Minibinder variants against a metal-sensing transcriptional repressor

The target is a metal-sensing transcriptional repressor from Bacillota.

Target sequence: MEEKIKHCPACHDSNDQESERLSHHSERTIRELINRMNRIEGQIRGIKGMIENHAYCDDVLNQIASAQAALNGVSKLLLEKHMKSCVLEQIQEGNDQVLDELVKTIYRMMK

Starting binder: GLSREEREALEQRRKLRILLAIYVTLDDSPEIARVFKALLIREAKLSPEEADRVLREAREAHRRANA

Structure prediction before any mutation:
Amino acid sequence: MEEKIKHCPACHDSNDQESERLSHHSERTIRELINRMNRIEGQIRGIKGMIENHAYCDDVLNQIASAQAALNGVSKLLLEKHMKSCVLEQIQEGNDQVLDELVKTIYRMMK
Amino acid sequence: GLSREEREALEQRRKLRILLAIYVTLDDSPEIARVFKALLIREAKLSPEEADRVLREAREAHRRANA
Repeated sequence: MEEKIKHCPACHDSNDQESERLSHHSERTIRELINRMNRIEGQIRGIKGMIENHAYCDDVLNQIASAQAALNGVSKLLLEKHMKSCVLEQIQEGNDQVLDELVKTIYRMMK
Repeated sequence: GLSREEREALEQRRKLRILLAIYVTLDDSPEIARVFKALLIREAKLSPEEADRVLREAREAHRRANA
């Protein structure tokens, strides 16, 4: 029998038998994230091939920029889902330490 | 150089700028606004009223720049 998951997707819930943190994003969200990652993986392989074939550096750099933009899109989607679920829940429970973790993530993204 | 108060003010403005730069790229929803309000209060030391105003103004300015 399936159990309802009503806790933060990016945090442990009380029913988790293991110590690692797990995400419980919707199946549609997981599928979208995986599809984006598969496309990025293809982009990385393409960049590698361009370098191996001595492609013009500006062309390689443009492809790298495109891959970086695609990764930023994945990060944005994850951040939005994390904020709308785990972060809000923790704030409502008075657990402000989630904000310290979030700040570190945001600053890392702006590097 | 700068005084301690001047350095602290510059760091607070820097934190505000970074947080708002990310904020305007995310979904324009009450949930995201609530999270960023808490961040602005904690990290940039804004009052709740200041945080609400700053978030609203950031969204408006972003829309104008992209119109």

All structures and binding outcomes here are computed predictions, not measurements.

Here's what I22E does to the starting binder: it sharply lowers predicted affinity. Ile22, in the binder's first helix, rests against target Ile106 and Met110. Glutamate leaves both and only grazes target Lys76, although binder Lys15 picks up target Tyr107. A charged side chain probably suits this hydrophobic patch poorly.

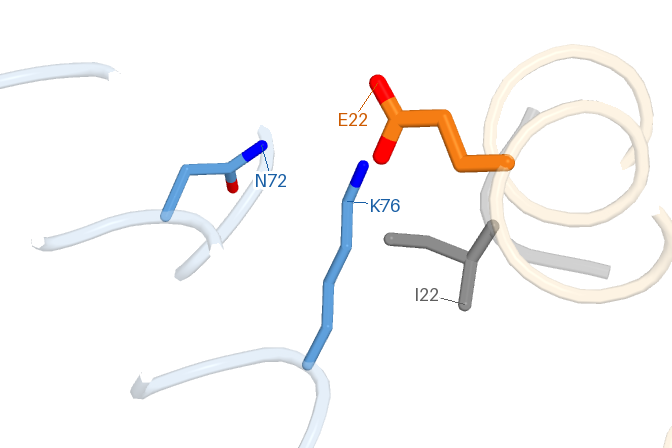
I22E near target Asn72 and Lys76, with the old binder overlaid on the new pose, the old side chain gray, the new one orange and target residues blue. These views use one predicted model apiece and draw its polar contacts as dashes; the text follows the consensus of the predictions, so the two can differ.

As far as predicted binding goes, V35M is strongly detrimental. Val35, in the binder's second helix, sits among target Met83, Val87 and Leu88, and the mutant cannot be placed reliably on the target. Methionine is also hydrophobic, so the trouble may be its length or shape.

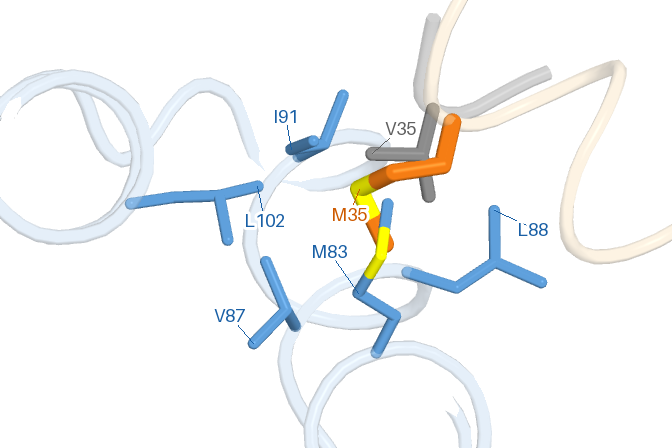
V35M with target Met83, Val87, Leu88, Ile91 and Leu102.

For D27Y + R42L + E43I, predicted binding heads steeply downward. Binder loop residue Asp27 forms a salt bridge with target Lys84, and second-helix Arg42 forms another with target Asp100. The changes remove both charged partners along with binder Glu43, which lies near the like-charged Asp100. The mutant has no dependable placement. Losing the bridges may outweigh any relief of repulsion, but no single change can be blamed.

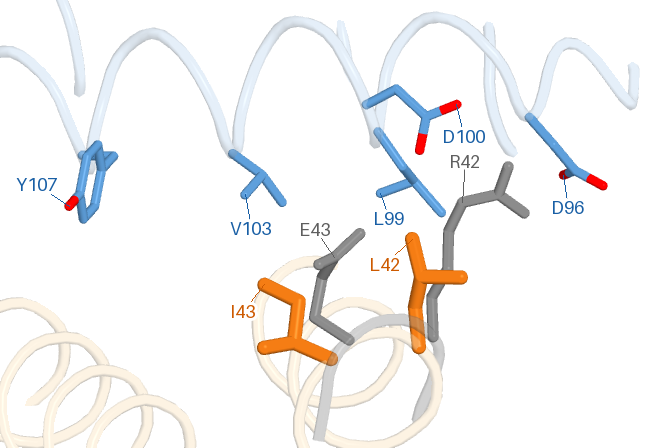
R42L and E43I with target Asp96, Leu99, Asp100, Val103 and Tyr107.

L26K + I32Y + A38L greatly lowers predicted affinity. The binder's loop residue Leu26 and second-helix Ile32 both lean on target Glu80 and Met83, while its Ala38 meets target Leu99. The mutant's position is uncertain. Added charge, added bulk or both could spoil a close fit.

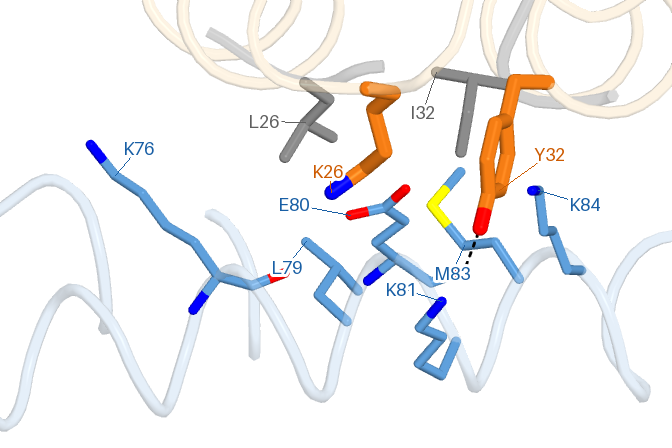
I32Y and L26K with target Lys76, Leu79, Glu80, Lys81, Met83 and Lys84.

In terms of modelled binding, R34M is about neutral. At this second-helix position, methionine touches target Leu88 as arginine does, and binder Lys15 gains contact with target Tyr107. The charge at 34 seems dispensable. The starting binder remains the running best.

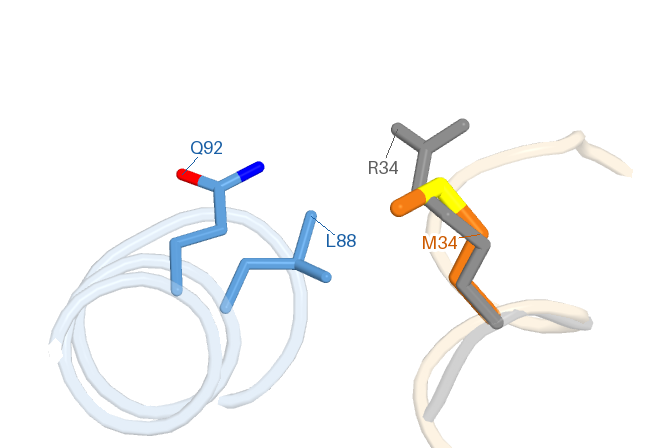
R34M with target Leu88 and Gln92.

With R42P, the predicted direction is far downward. Binder Arg42 lies against target Leu99 as well as pairing with Asp100, and no trustworthy complex emerges for the mutant. Proline cannot form that salt bridge and probably also distorts the second helix.

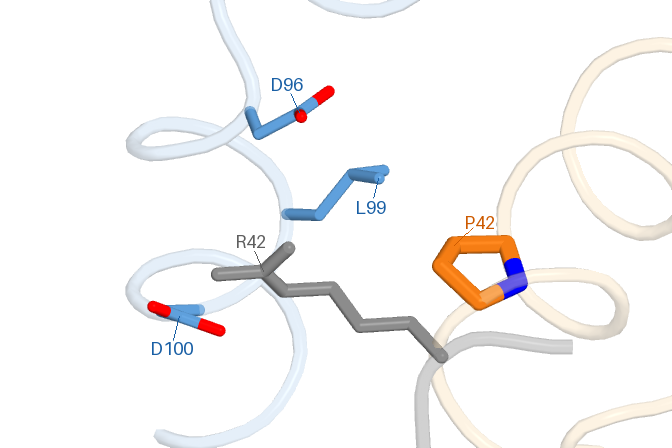
R42P with target Asp96, Leu99 and Asp100.

Here's what L26W + V35L does: it cuts expected affinity heavily. Binder Leu26 nestles among target Lys76, Leu79, Glu80 and Met83, and binder Val35 also meets Met83. Both replacements are larger, which suggests crowding, though the modelled arrangement is too uncertain to show it.

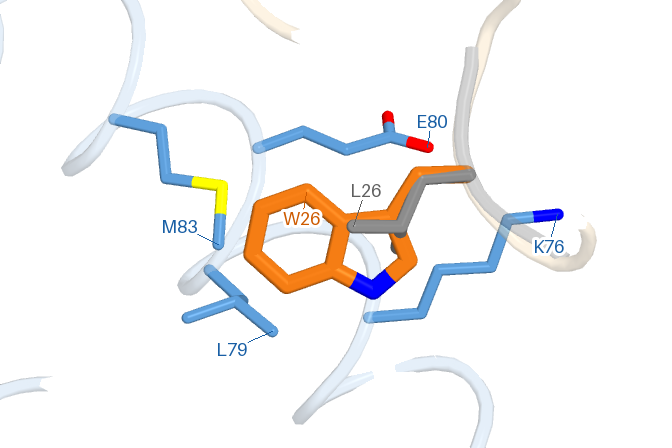
L26W with target Lys76, Leu79, Glu80 and Met83, the mutant overlaid on the earlier design's pose.

As far as predicted binding goes, T25F + E31V is detrimental. First-helix Thr25 only brushes the target, whereas phenylalanine lies against target Asn72 and Lys76. Second-helix Val31 keeps glutamate's contacts with target Lys84 and Leu88. Meanwhile, binder Asp27 switches its salt bridge from target Lys84 to Lys76 and comes near the like-charged Glu80, which may account for the loss.

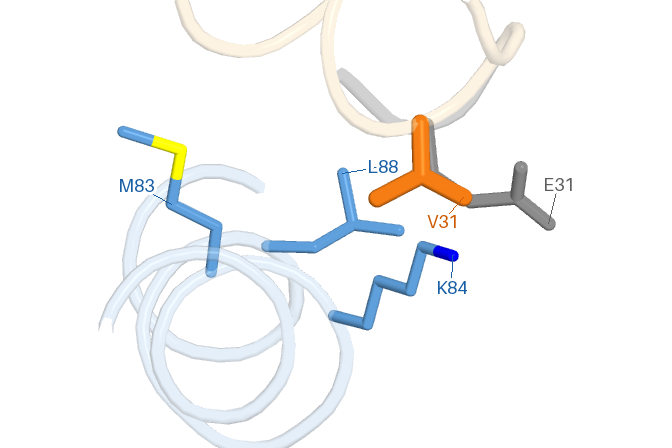
E31V with target Met83, Lys84 and Leu88.

For I18T + I22V, predicted binding moves upward. Both first-helix side chains shrink but keep their target partners: Tyr107 and Met110 for Thr18, and Ile106 and Met110 for Val22. The contacts don't explain the gain, and neither change can be credited alone. This mutant becomes the running best.

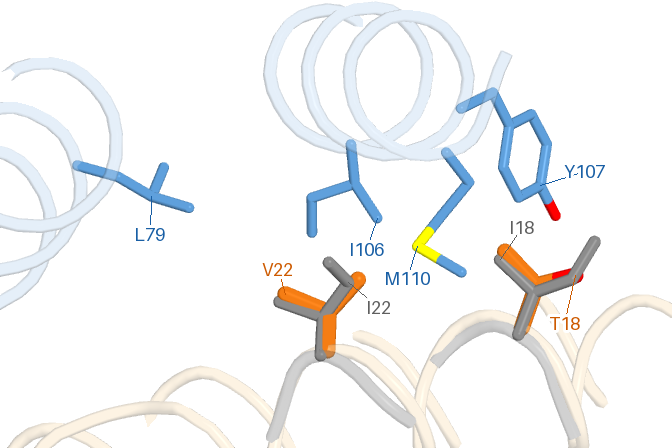
I22V and I18T with target Leu79, Ile106, Tyr107 and Met110.

On that background, E31W lowers predicted affinity a great deal. Binder Glu31 touches target Lys84 and Leu88, while tryptophan trades Leu88 for Met83. Target Lys84 also loses its salt bridge with binder Asp27 and its contact with binder Ile32, so the large ring seems to disrupt its neighbours.

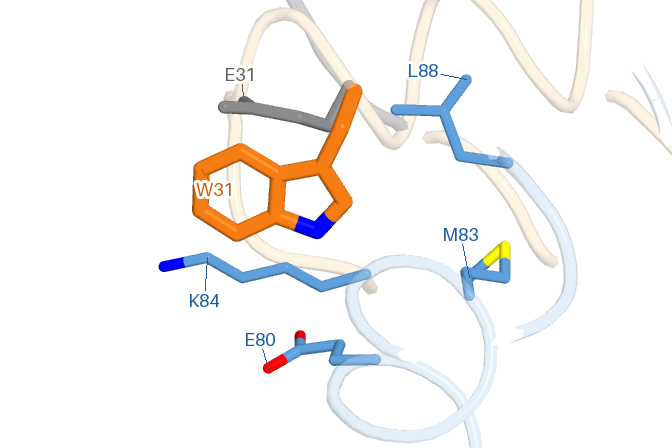
E31W with target Glu80, Met83, Lys84 and Leu88.

Where computed binding is concerned, R34Q + F36L is roughly neutral and is not kept. Binder Gln34 retains arginine's contact with target Leu88. Further along the second helix, Phe36 spans target Met83 and Ile106, while leucine reaches only Met83. A smaller hydrophobic residue appears adequate there, at least in this pairing.

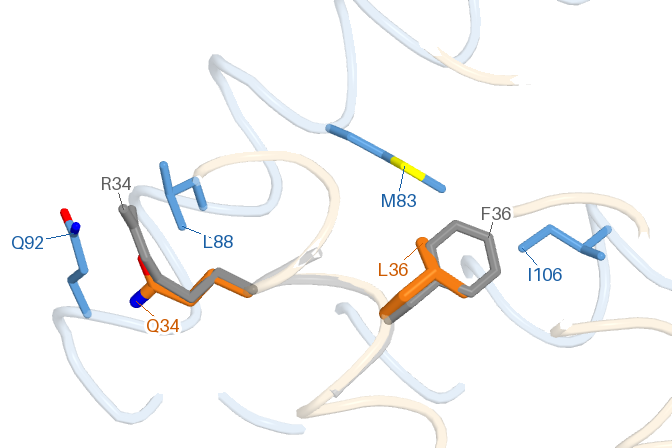
F36L and R34Q with target Met83, Leu88, Gln92 and Ile106.

A21V + F36P sends predicted binding sharply downward. First-helix Ala21 hardly reaches target Met110, whereas binder Phe36 covers target Met83 and Ile106. The mutant gives no reliable bound structure. Proline within a helix is the likelier culprit, but the two changes are not tested separately.

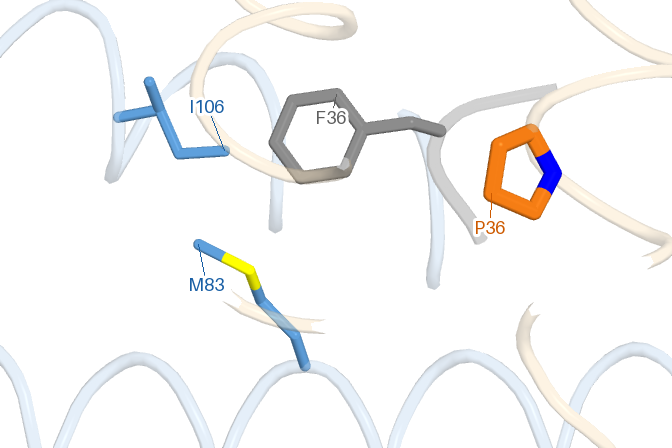
F36P with target Met83 and Ile106.

Here's what A21F + E31K does: it leaves predicted affinity about unchanged. Binder Phe21 makes fuller contact with target Met110 than alanine does, and binder Lys31 still lies against target Lys84 and Leu88 despite the charge reversal. The added contact brings no evident net benefit, and the running best stands.

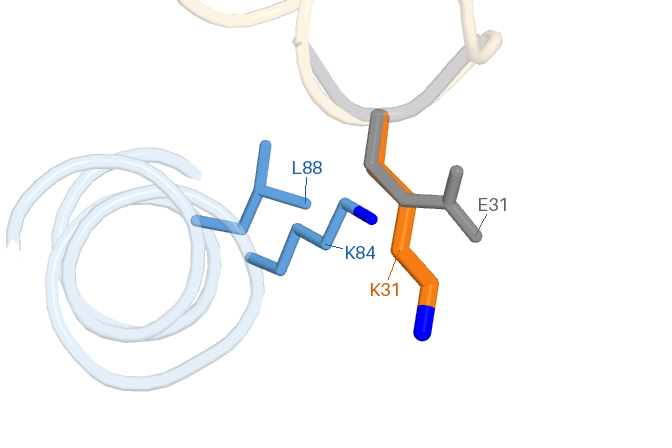
E31K with target Lys84 and Leu88.

As far as predicted binding goes, E43H is beneficial. Second-helix Glu43 touches target Val103 but holds a negative charge near target Asp100. Histidine keeps the Val103 contact, rests against Asp100 and hydrogen-bonds to it. Replacing repulsion with a compatible contact probably explains the gain, and the change is carried forward.

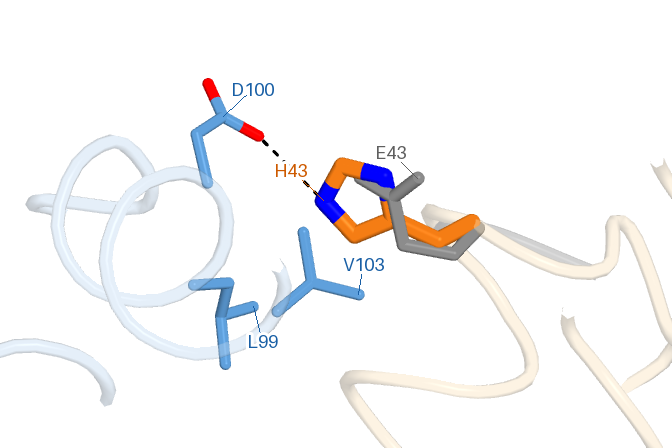
E43H with target Leu99, Asp100 and Val103.

For K15A + V22M + E31K, the predicted direction is upward. Binder Met22 keeps valine's contacts with target Ile106 and Met110 and extends to Leu79 and Met109. First-helix Ala15 gives up most of lysine's contact with target Tyr107, and binder Lys31 keeps glutamate's partners. Fuller coverage of the hydrophobic patch by a flexible side chain is a plausible reason, though V22M is not isolated. All three changes enter the running best.

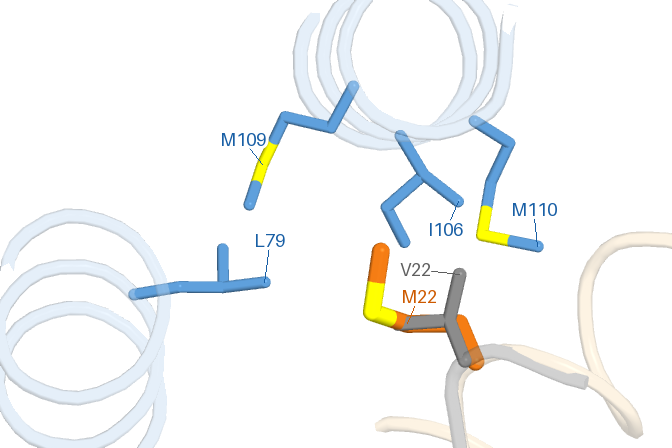
V22M with target Leu79, Ile106, Met109 and Met110.

L39A keeps expected affinity about where it is. Second-helix Leu39 rests on target Leu99 and Leu102, while alanine only skims Leu99 and Val103. Binder Leu19 loses target Ile106, and binder His43 loses a hydrogen bond to the target's Leu99 backbone. In possible compensation, binder Ala15 gains a backbone hydrogen bond to target Tyr107, and binder Ala21 settles against target Met110. The change is not kept.

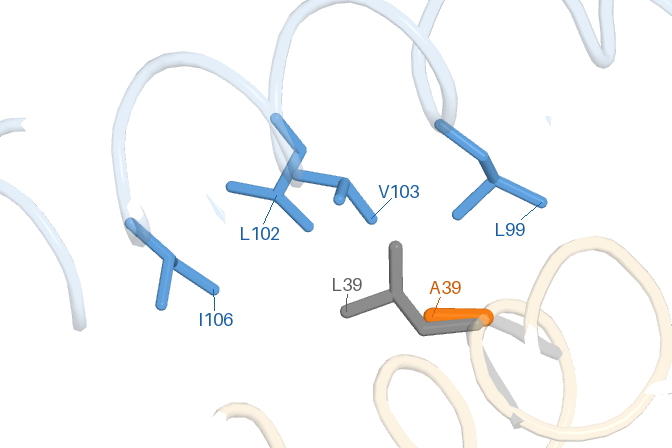
L39A with target Leu99, Leu102, Val103 and Ile106.

In terms of predicted binding, K31E + H43F is about neutral. Binder position 31 again keeps its partners. Phe43 gives up histidine's hydrogen bonds but lies against target Leu99, Asp100 and Val103, while binder Arg42 loses packing against target Asp96. This suggests that avoiding a negative charge at 43 matters more than the hydrogen bonds do. The running best is unchanged.

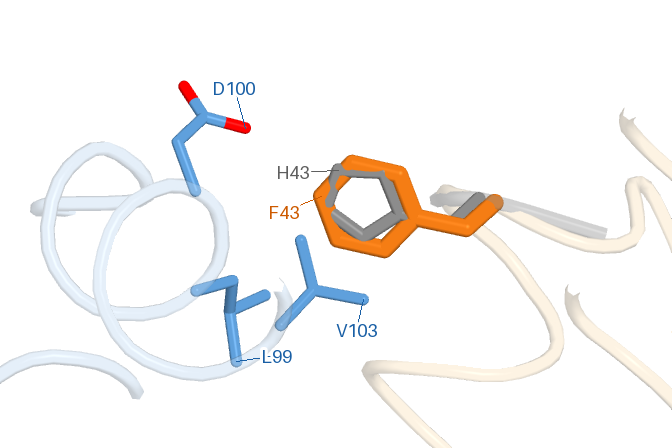
H43F with target Leu99, Asp100 and Val103.

The best design overall carries K15A + I18T + I22M + E31K + E43H relative to the start. It is predicted to bind far better, with a confidently modelled interface.

Final binder: GLSREEREALEQRRALRTLLAMYVTLDDSPKIARVFKALLIRHAKLSPEEADRVLREAREAHRRANA

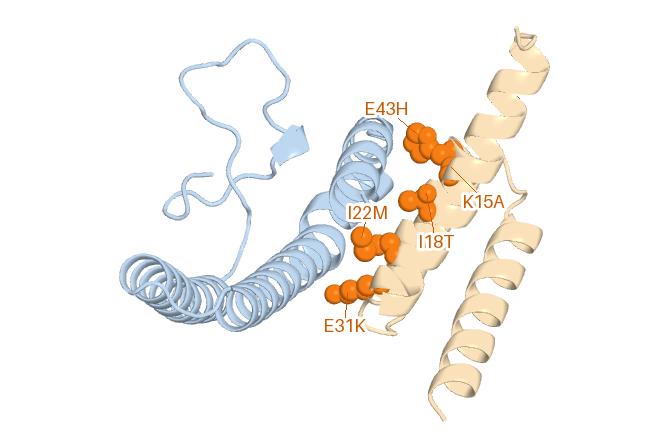
The whole final complex, with the target pale blue, the binder pale orange and side chains that differ from the start as orange spheres.

The predictions favor a binder that covers the target's hydrophobic helical surface with well-fitted nonpolar side chains. Binder Met22 reaches target Leu79, Ile106, Met109 and Met110, with the smaller binder Thr18 alongside. Binder Leu26, Ile32, Val35 and Phe36 surround target Met83. Valine looks particularly well suited to position 35, whereas 34, 36 and 39 accept some smaller residues and 31 takes either charge.

Around that core, the predictions favor complementary charges: binder Asp27 facing target Lys84, binder Arg42 facing target Asp96 and Asp100, and histidine or phenylalanine at binder position 43. They disfavor glutamate at binder positions 22 and 43, methionine at 35 and tryptophan at 31. Mutants that put proline in the second helix, remove both salt-bridging residues, or add charge or bulk around binder Leu26 are also predicted to bind much worse, though most of that evidence comes from combined changes.